The target is a bacterial ThiS family protein.

Target sequence: MAGNIELHAFMGLADVFRQRQWSNPHAFCLDADLTGKALLAALDIDASNVEVMFINRKAFAVDCARIHPGDRVALVPPGVPGPHRFLLGFKNR

Starting minibinder sequence: SNEKIFKKAFEIIKYIVEKNPKISLKEAEKIIKLILKRLGVKDEPELEIMVDILLAYVEEILNQ

A model of the two together, with the target as the first chain:
């Protein structure tokens, strides 16, 4: 049996889940590890709407993210202030 | 809206950490939850994500 990720949508992304009648968080089944882009494609979510992924409480750019079955994943849209911008700016402030 | 609440919480937490750089992550998490609840965040899953984002900020600052 493949494992589930616990998928959270933040701010405006929560509307996508609501329109799909998904809970937030939503359990999403993975057969194997995915890149951040592959996960968004599997979810049919436009990558331009996600700036940062929090994977097990750590921030990653979508291009750098890898998701494993069992992970806790939060999708964060562009424009949210805070620590994800430090990480996207190469963690140097 | 929740965006305004989050932005205000971010500024409050930024100030607290600047004035109390010896704060532990456990103490910071408690304070973050209190602030978000006082500012009106009622949905527990959304609260959890806001806590994650703000706590990641605090962790990054403290590990400098």
């Amino acid at each position: 049996m493949a494992g589930n990720i616990e998928l959270h949508a933040f701010m405006g992304l929560a509307d996508v889940f609501r329109q799909r009648q998904w809970s937030n968080p939503h359990a999403f089944c993975l057969d194997a590890d995915l890149t951040g882009k592959a996960l968004l494609a599997a979810l049919d979510i436009d990558a331009s709407n996600v700036e940062v992924m929090f994977i097990n409480r750590k921030a990653f750019a979508v291009d750098c993210a890898r998701i494993h079955p069992g992970d806790r994943v939060a999708l964060v849209p562009p424009g949210v202030p805070g620590p994800h911008r430090f990480l996207l700016g190469f963690k140097n402030r | 809206s929740n965006e305004k609440i989050f932005k205000k919480a971010f500024e409050i937490i930024k100030y607290i950490v600047e004035k109390n750089p010896k704060i532990s992550l456990k103490e910071a998490e408690k304070i973050i939850k209190l602030i978000l609840k006082r500012l009106g965040v009622k949905d527990e899953p959304e609260l959890e994500i806001m806590v994650d984002i703000l706590l990641a900020y605090v962790e990054e600052i403290l590990n400098q």

The structures and binding effects described here may be plausible, but all are computed rather than measured.

What the binder substitution Ile53 to Met produces is essentially unaltered predicted binding. In the starting design, which is the first template, Ile53 sits on helix 3 against the target's Phe10, Phe54 and Pro83. Met keeps both aromatic partners and trades Pro83 for Val76 and His84, while the binder's Phe6, Phe10 and Leu54 pick up Pro83. This looks like an even exchange of hydrophobic packing, and the template keeps Ile.

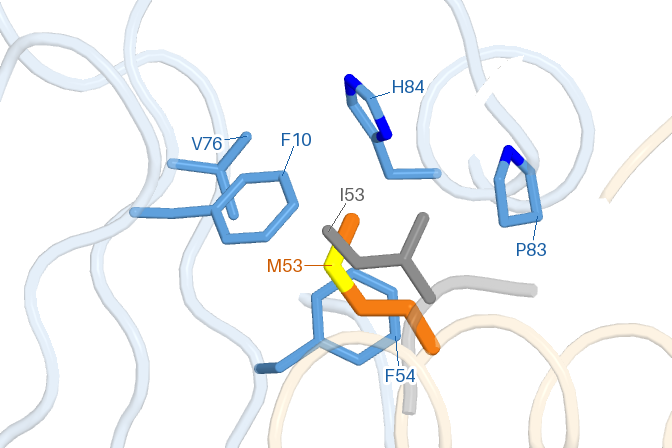
Binder Ile53 (gray) to Met (orange), with target Phe10, Phe54, Val76, Pro83 and His84 in blue. The close-ups each come from a single predicted structure, whose polar contacts are dashed; the text follows the consensus of the predictions, so the two can differ.

If Ile53 is changed to Trp, binding is predicted to be comparable. The indole gives up target Phe10 but spreads over Val52, Phe54, Val76 and the loop from Val80 to Pro83, with a hydrogen bond to the Pro81 backbone. The site seems to have room for a large side chain, yet the extra contact brings no net gain, so Ile stays.

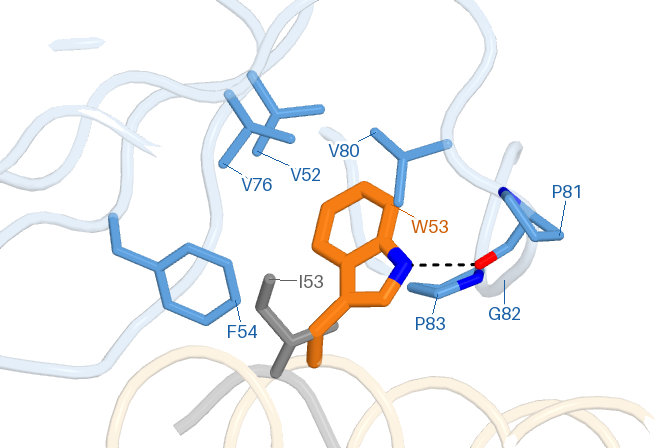
Binder Ile53 to Trp, with target Val52, Phe54, Val76 and Val80 through Pro83.

For Phe10 to Ile, on the binder's helix 1, the predicted consequence is that binding worsens. The Phe ring lies against target Gly82, whereas Ile touches Pro81 instead. Glycine leaves the loop backbone exposed, and a flat ring probably covers that surface better than a shorter, branched side chain does. The template keeps Phe.

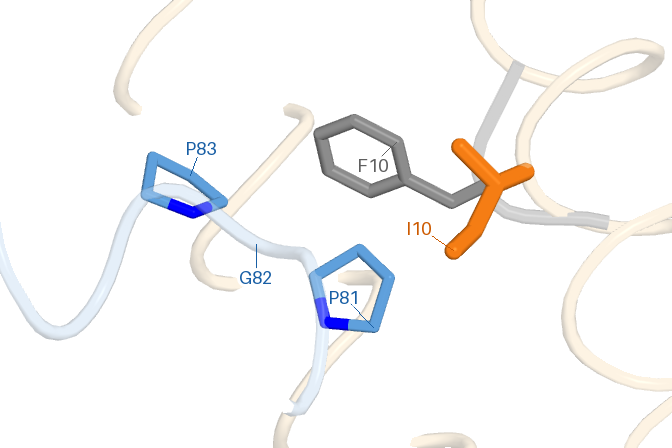
Binder Phe10 to Ile, with target Pro81, Gly82 and Pro83.

What Asp produces in place of the binder's Glu46 is tighter predicted binding. Glu46, early in helix 3, has no lasting contact with the target. Asp settles against target Phe10 and Met11 and hydrogen bonds to the Met11 backbone. Elsewhere, binder Phe10 gains target Pro81, and binder Ile53 loses Pro83. Since the charge is the same, the likely explanation is length: the shorter side chain holds its carboxylate where the backbone can meet it. This variant becomes the template.

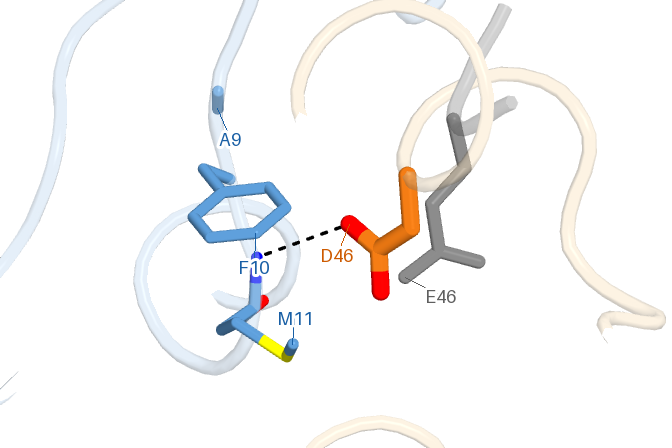
Binder Glu46 to Asp, with target Ala9, Phe10 and Met11.

If Ala56 is changed to His on helix 3, predicted binding is probably poorer, though the result is uncertain. Both side chains rest against target Phe54, so the larger, more polar imidazole finds no new partner here. The contacts offer no clearer explanation, and the substitution is not carried forward.

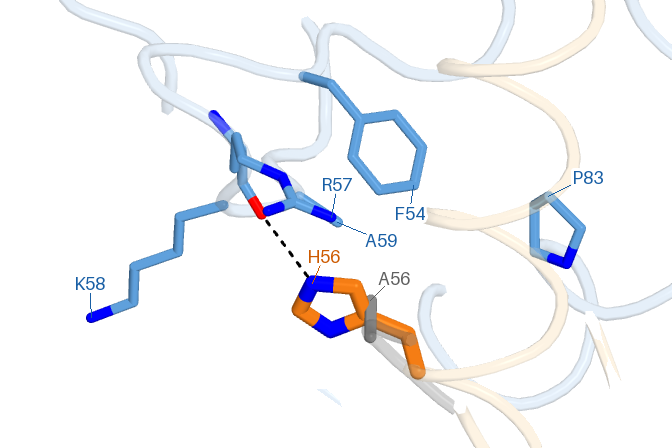
Binder Ala56 to His, with target Phe54, Arg57, Lys58, Ala59 and Pro83.

With Glu60 to Val, late in helix 3, modelled binding worsens sharply. Glu60 has no steady partner, while Val reaches target Leu87. The binder also shifts on the target: its Asn2 and Glu3 leave target Met11, and its Phe10 leaves Pro81. The new hydrophobic contact appears to come at the expense of helix 1 packing. Glu60 stays in the template.

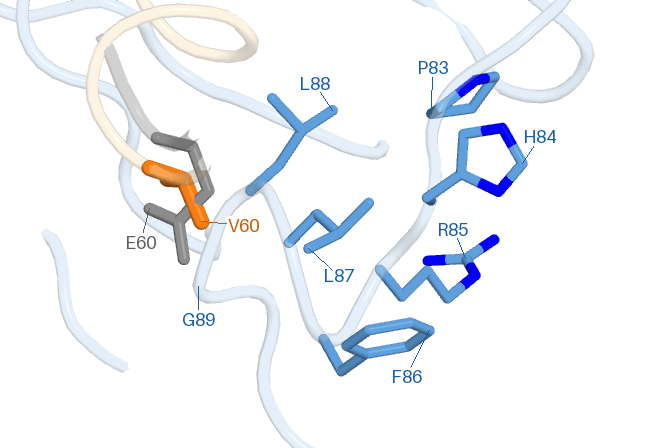
Binder Glu60 to Val, with target Pro83 through Gly89, including Leu87.

What Lys14 to Arg produces is weaker predicted binding. Neither side chain at this helix 1 position makes a persistent contact with the target, and both are positively charged, so the contacts do not explain the loss. The template keeps Lys.

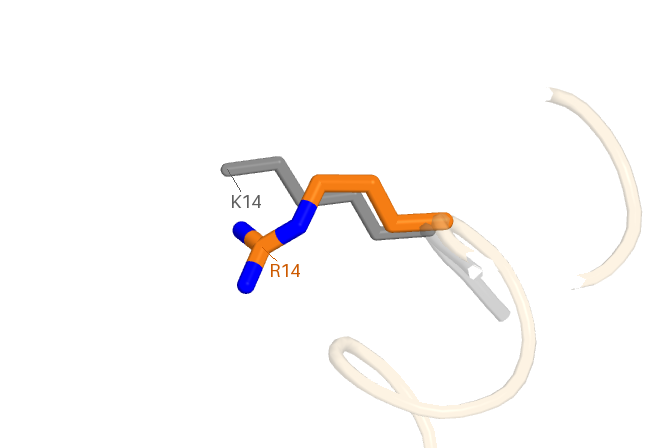
Binder Lys14 to Arg, with no target residue near enough to be drawn.

If Asn63 is changed to Ala, near the binder's C terminus, binding is expected to be poorer. Neither residue engages the target, but in the variant, binder Asn2 loses its contact with target Met11 and binder Asp46 loses its hydrogen bond to that residue's backbone. Those losses may account for the result, although it is unclear how so distant a substitution causes them. Asn63 is retained.

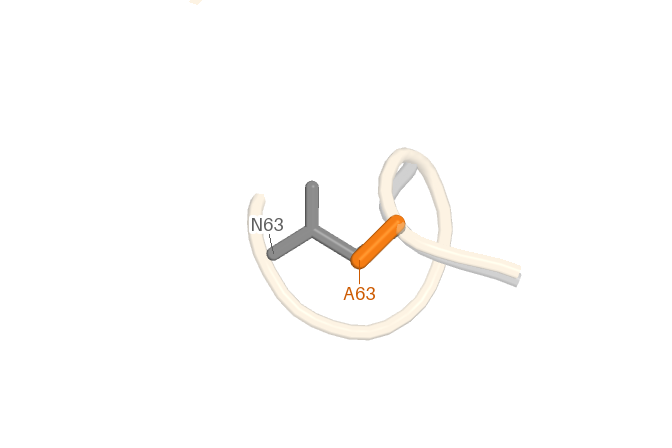
Binder Asn63 to Ala, which has no target residue close enough to show.

For Glu3 to Arg, Ile49 to Leu, Asp52 to Ser and Ile53 to Leu together, the prediction is that binding worsens greatly. The variant cannot be placed reliably on the target, so only the old contacts are informative. In the template, Glu3 touches target Met11, Ile49 sits against His8, Phe10 and Ala74, and Ile53 covers Phe10, Phe54 and Val76. Binder Asp52 forms salt bridges with target Arg57 and Arg72.

Removing that charge while reshaping the neighbouring hydrophobic side chains plausibly disrupts the centre of the interface, but no single substitution can be blamed. None is kept.

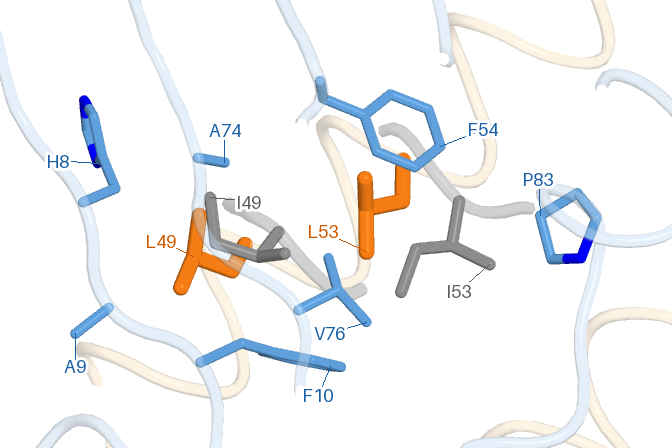
Binder Ile53 to Leu and Ile49 to Leu, with target His8, Phe10, Phe54, Ala74 and Val76.

What Ile53 to Val produces is much weaker predicted binding. Val is only a methylene smaller, yet it loses target Phe10 and Val76, keeping Phe54 and picking up Pro83. Since Met and Trp are tolerated on the earlier template, the position seems to need enough hydrophobic bulk to reach across the target's strands, and Val probably falls short. The template keeps Ile53.

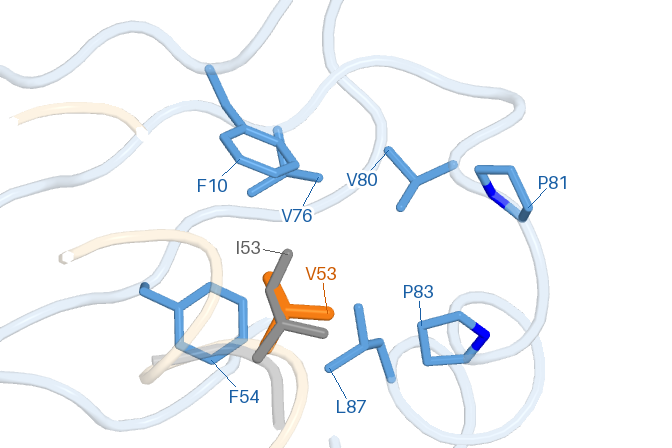
Binder Ile53 to Val, with target Phe10, Phe54, Val76 and Pro83.

If Glu3 to Met, Glu18 to Lys, Ala56 to His and Tyr57 to Glu are made together, binding is predicted to be better. Met3 keeps target Met11 and adds Val80, a reasonable match of nonpolar side chains, and binder Phe6 also gains Met11. His56 now reaches target Ala59 as well as Phe54. Position 18 has no steady target contact either way, and position 57 goes from grazing target Pro83 to grazing Gly82.

The added packing could explain the gain, but the credit cannot be assigned to any one substitution. His56 alone is probably unfavorable in the earlier variant, so it may depend on its companions or simply be carried by them. All four enter the template.

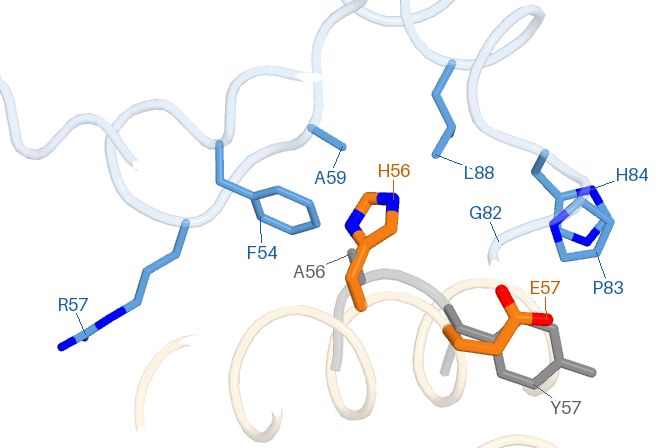
Binder Ala56 to His and Tyr57 to Glu, with target Phe54, Ala59, Gly82 and Pro83.

With Asp46 to Glu, which restores the starting residue, computed binding worsens. Glu still touches target Phe10 but loses both the packing and the backbone hydrogen bond at Met11, and binder Phe6 also comes off Met11. Having the comparison in both directions supports the idea that this spot suits the shorter acid. Asp46 stays.

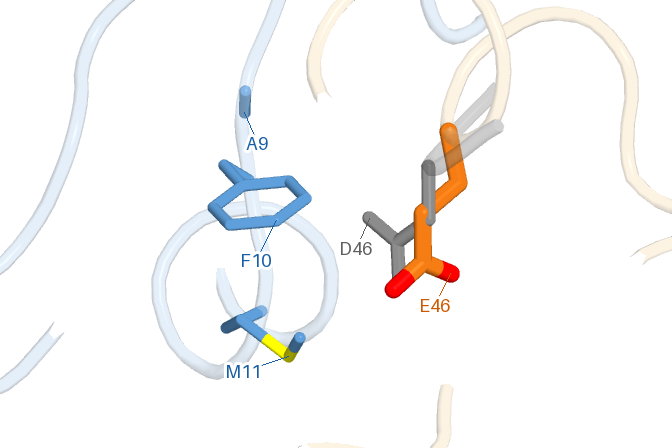
Binder Asp46 to Glu, with target Ala9, Phe10 and Met11.

What Ile49 to Asp produces is far weaker predicted binding. Ile49 lies on helix 3 over the target's strand residues His8, Phe10 and Ala74. Asp loses Ala74 but gains a hydrogen bond to His8 and a salt bridge with Arg72, which sounds attractive. However, binder Asp46 loses its hold on target Met11, and stripping water from a carboxylate on a largely nonpolar patch probably costs more than the new bonds repay. The template keeps Ile.

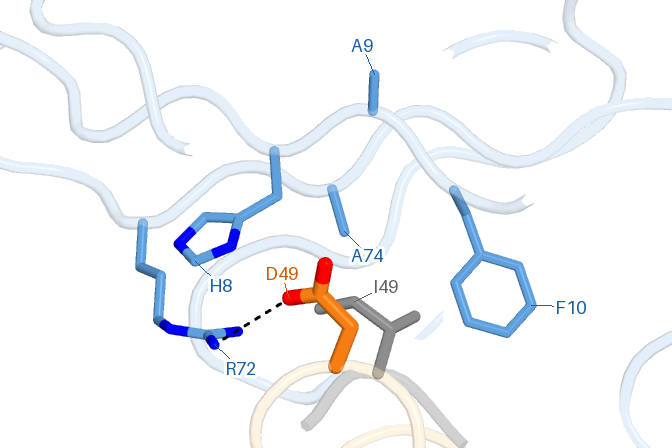
Binder Ile49 to Asp, with target His8, Ala9, Phe10, Arg72 and Ala74.

If Glu57 is changed to Arg, binding is expected to be poorer. Both side chains only brush target Gly82 from helix 3, so direct contacts do not account for the difference. A longer-range effect of reversing the charge is possible, but that is a guess. Glu57 remains.

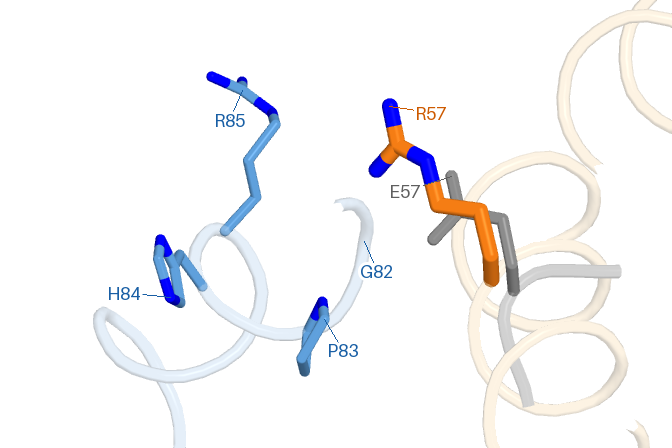
Binder Glu57 to Arg, with target Gly82, Pro83, His84 and Arg85.

For the binder substitutions Phe10 to Asp, Pro45 to Leu, Met50 to Tyr and His56 to Ile together, predicted binding worsens severely, and no dependable bound arrangement emerges. In the template, binder Phe10 covers target Pro81 and Gly82, Pro45 meets target Asn24, Met50 meets target Phe10, and His56 lies against target Phe54 and Ala59. Losing the ring at position 10 is a reasonable suspect given the Ile variant there, but this combination does not isolate it. The template is unchanged.

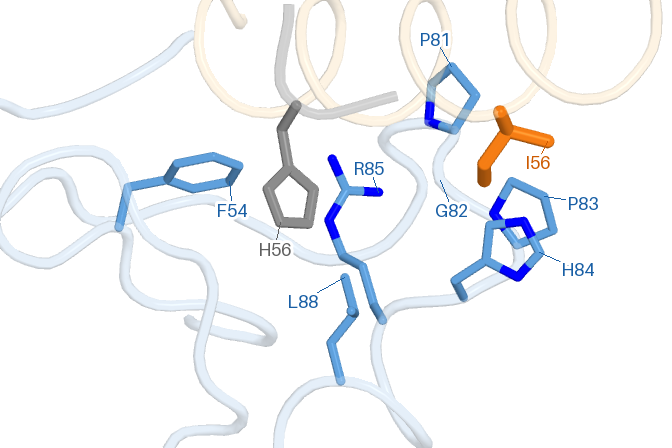
Binder His56 to Ile, with the variant laid onto the template's pose beside target Phe54, Pro81 through Arg85, and Leu88.

What Asp52 to Phe produces is a large drop in predicted binding. From the middle of helix 3, Phe still contacts target Phe54 and Arg57 and adds Phe86, but it cannot form Asp's salt bridges with Arg57 and Arg72. Binder His56 also loses target Phe54 and Ala59. An unfavorable approach between binder Glu48 and target Glu6 disappears, apparently without making up for the lost charge pairing and packing. Asp52 is kept.

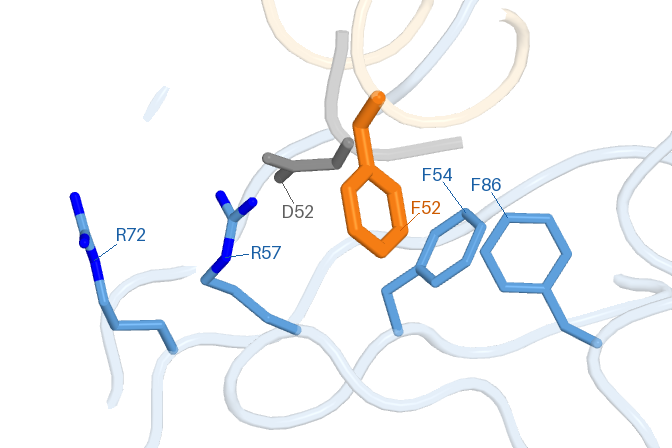
Binder Asp52 to Phe, with target Phe54, Arg57, Arg72 and Phe86.

If Glu60 is changed to Lys, binding is predicted to be better. Where Glu has no steady partner, Lys hydrogen bonds to the backbone of target Gly82. Its long side chain ends in an amine that can donate to a backbone carbonyl, which a carboxylate cannot do. Val also removes the negative charge here and fares much worse, so the gain probably comes from reaching the loop without disturbing the other contacts. Lys60 joins the template.

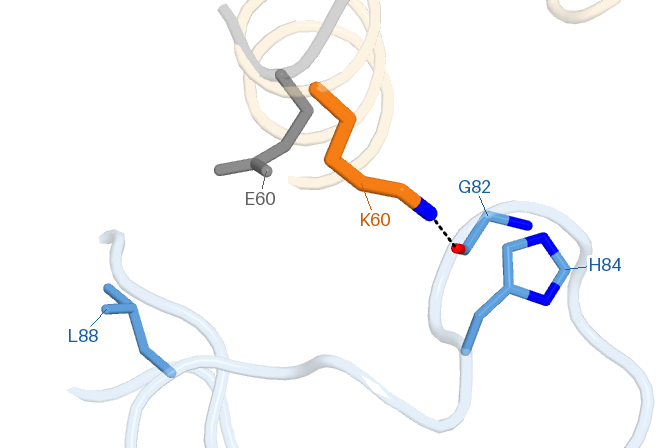
Binder Glu60 to Lys, with target Gly82, His84 and Leu88.

That variant is the best design overall. It carries Glu3 to Met, Glu18 to Lys, Glu46 to Asp, Ala56 to His, Tyr57 to Glu and Glu60 to Lys. Its interface is modelled with confidence, and it is predicted to bind far better than the starting design.

Final sequence: SNMKIFKKAFEIIKYIVKKNPKISLKEAEKIIKLILKRLGVKDEPDLEIMVDILLHEVEKILNQ

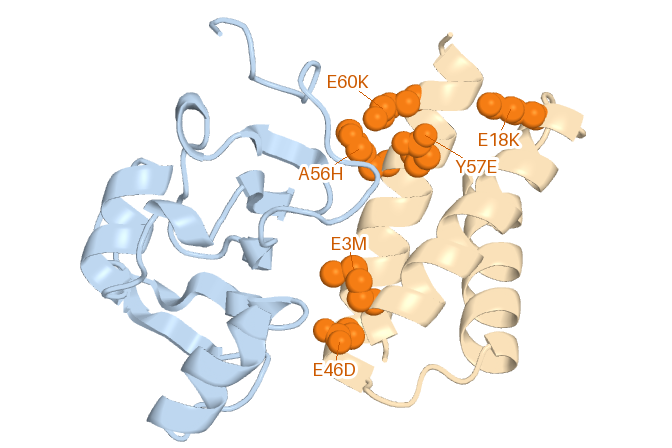
The whole final complex, with the target in pale blue, the binder in pale orange and the side chains that differ from the start as orange spheres.

Against this target, the predictions favor a hydrophobic centre on helix 3 with well-placed polar groups around it. Binder position 49 suits a nonpolar residue such as Ile over target His8, Phe10 and Ala74. Position 53 needs enough bulk to span target Phe54 and Val76: Ile serves, and Met or Trp does about as well. The favored polar residues are Asp52 for the target's Arg57 and Arg72, the short Asp46 for the Met11 backbone, and Lys60 for the Gly82 backbone.

On helix 1, the models favor Phe at position 10 against target Pro81 and Gly82, with binder Met3 and Phe6 covering target Met11 and Val80. Bear in mind that the binder's Met3, Lys18, His56 and Glu57 are supported only as a set.

The predictions argue most strongly against Asp at 49, Phe in place of the acid at 52, and Val at either 53 or 60. They also disfavor Ile at 10, Glu at 46, Arg at 14 or 57, and Ala at 63, so even positions with little or no target contact are not free to change. A new contact tends to be favored only when the existing packing, salt bridges and backbone hydrogen bonds largely survive it.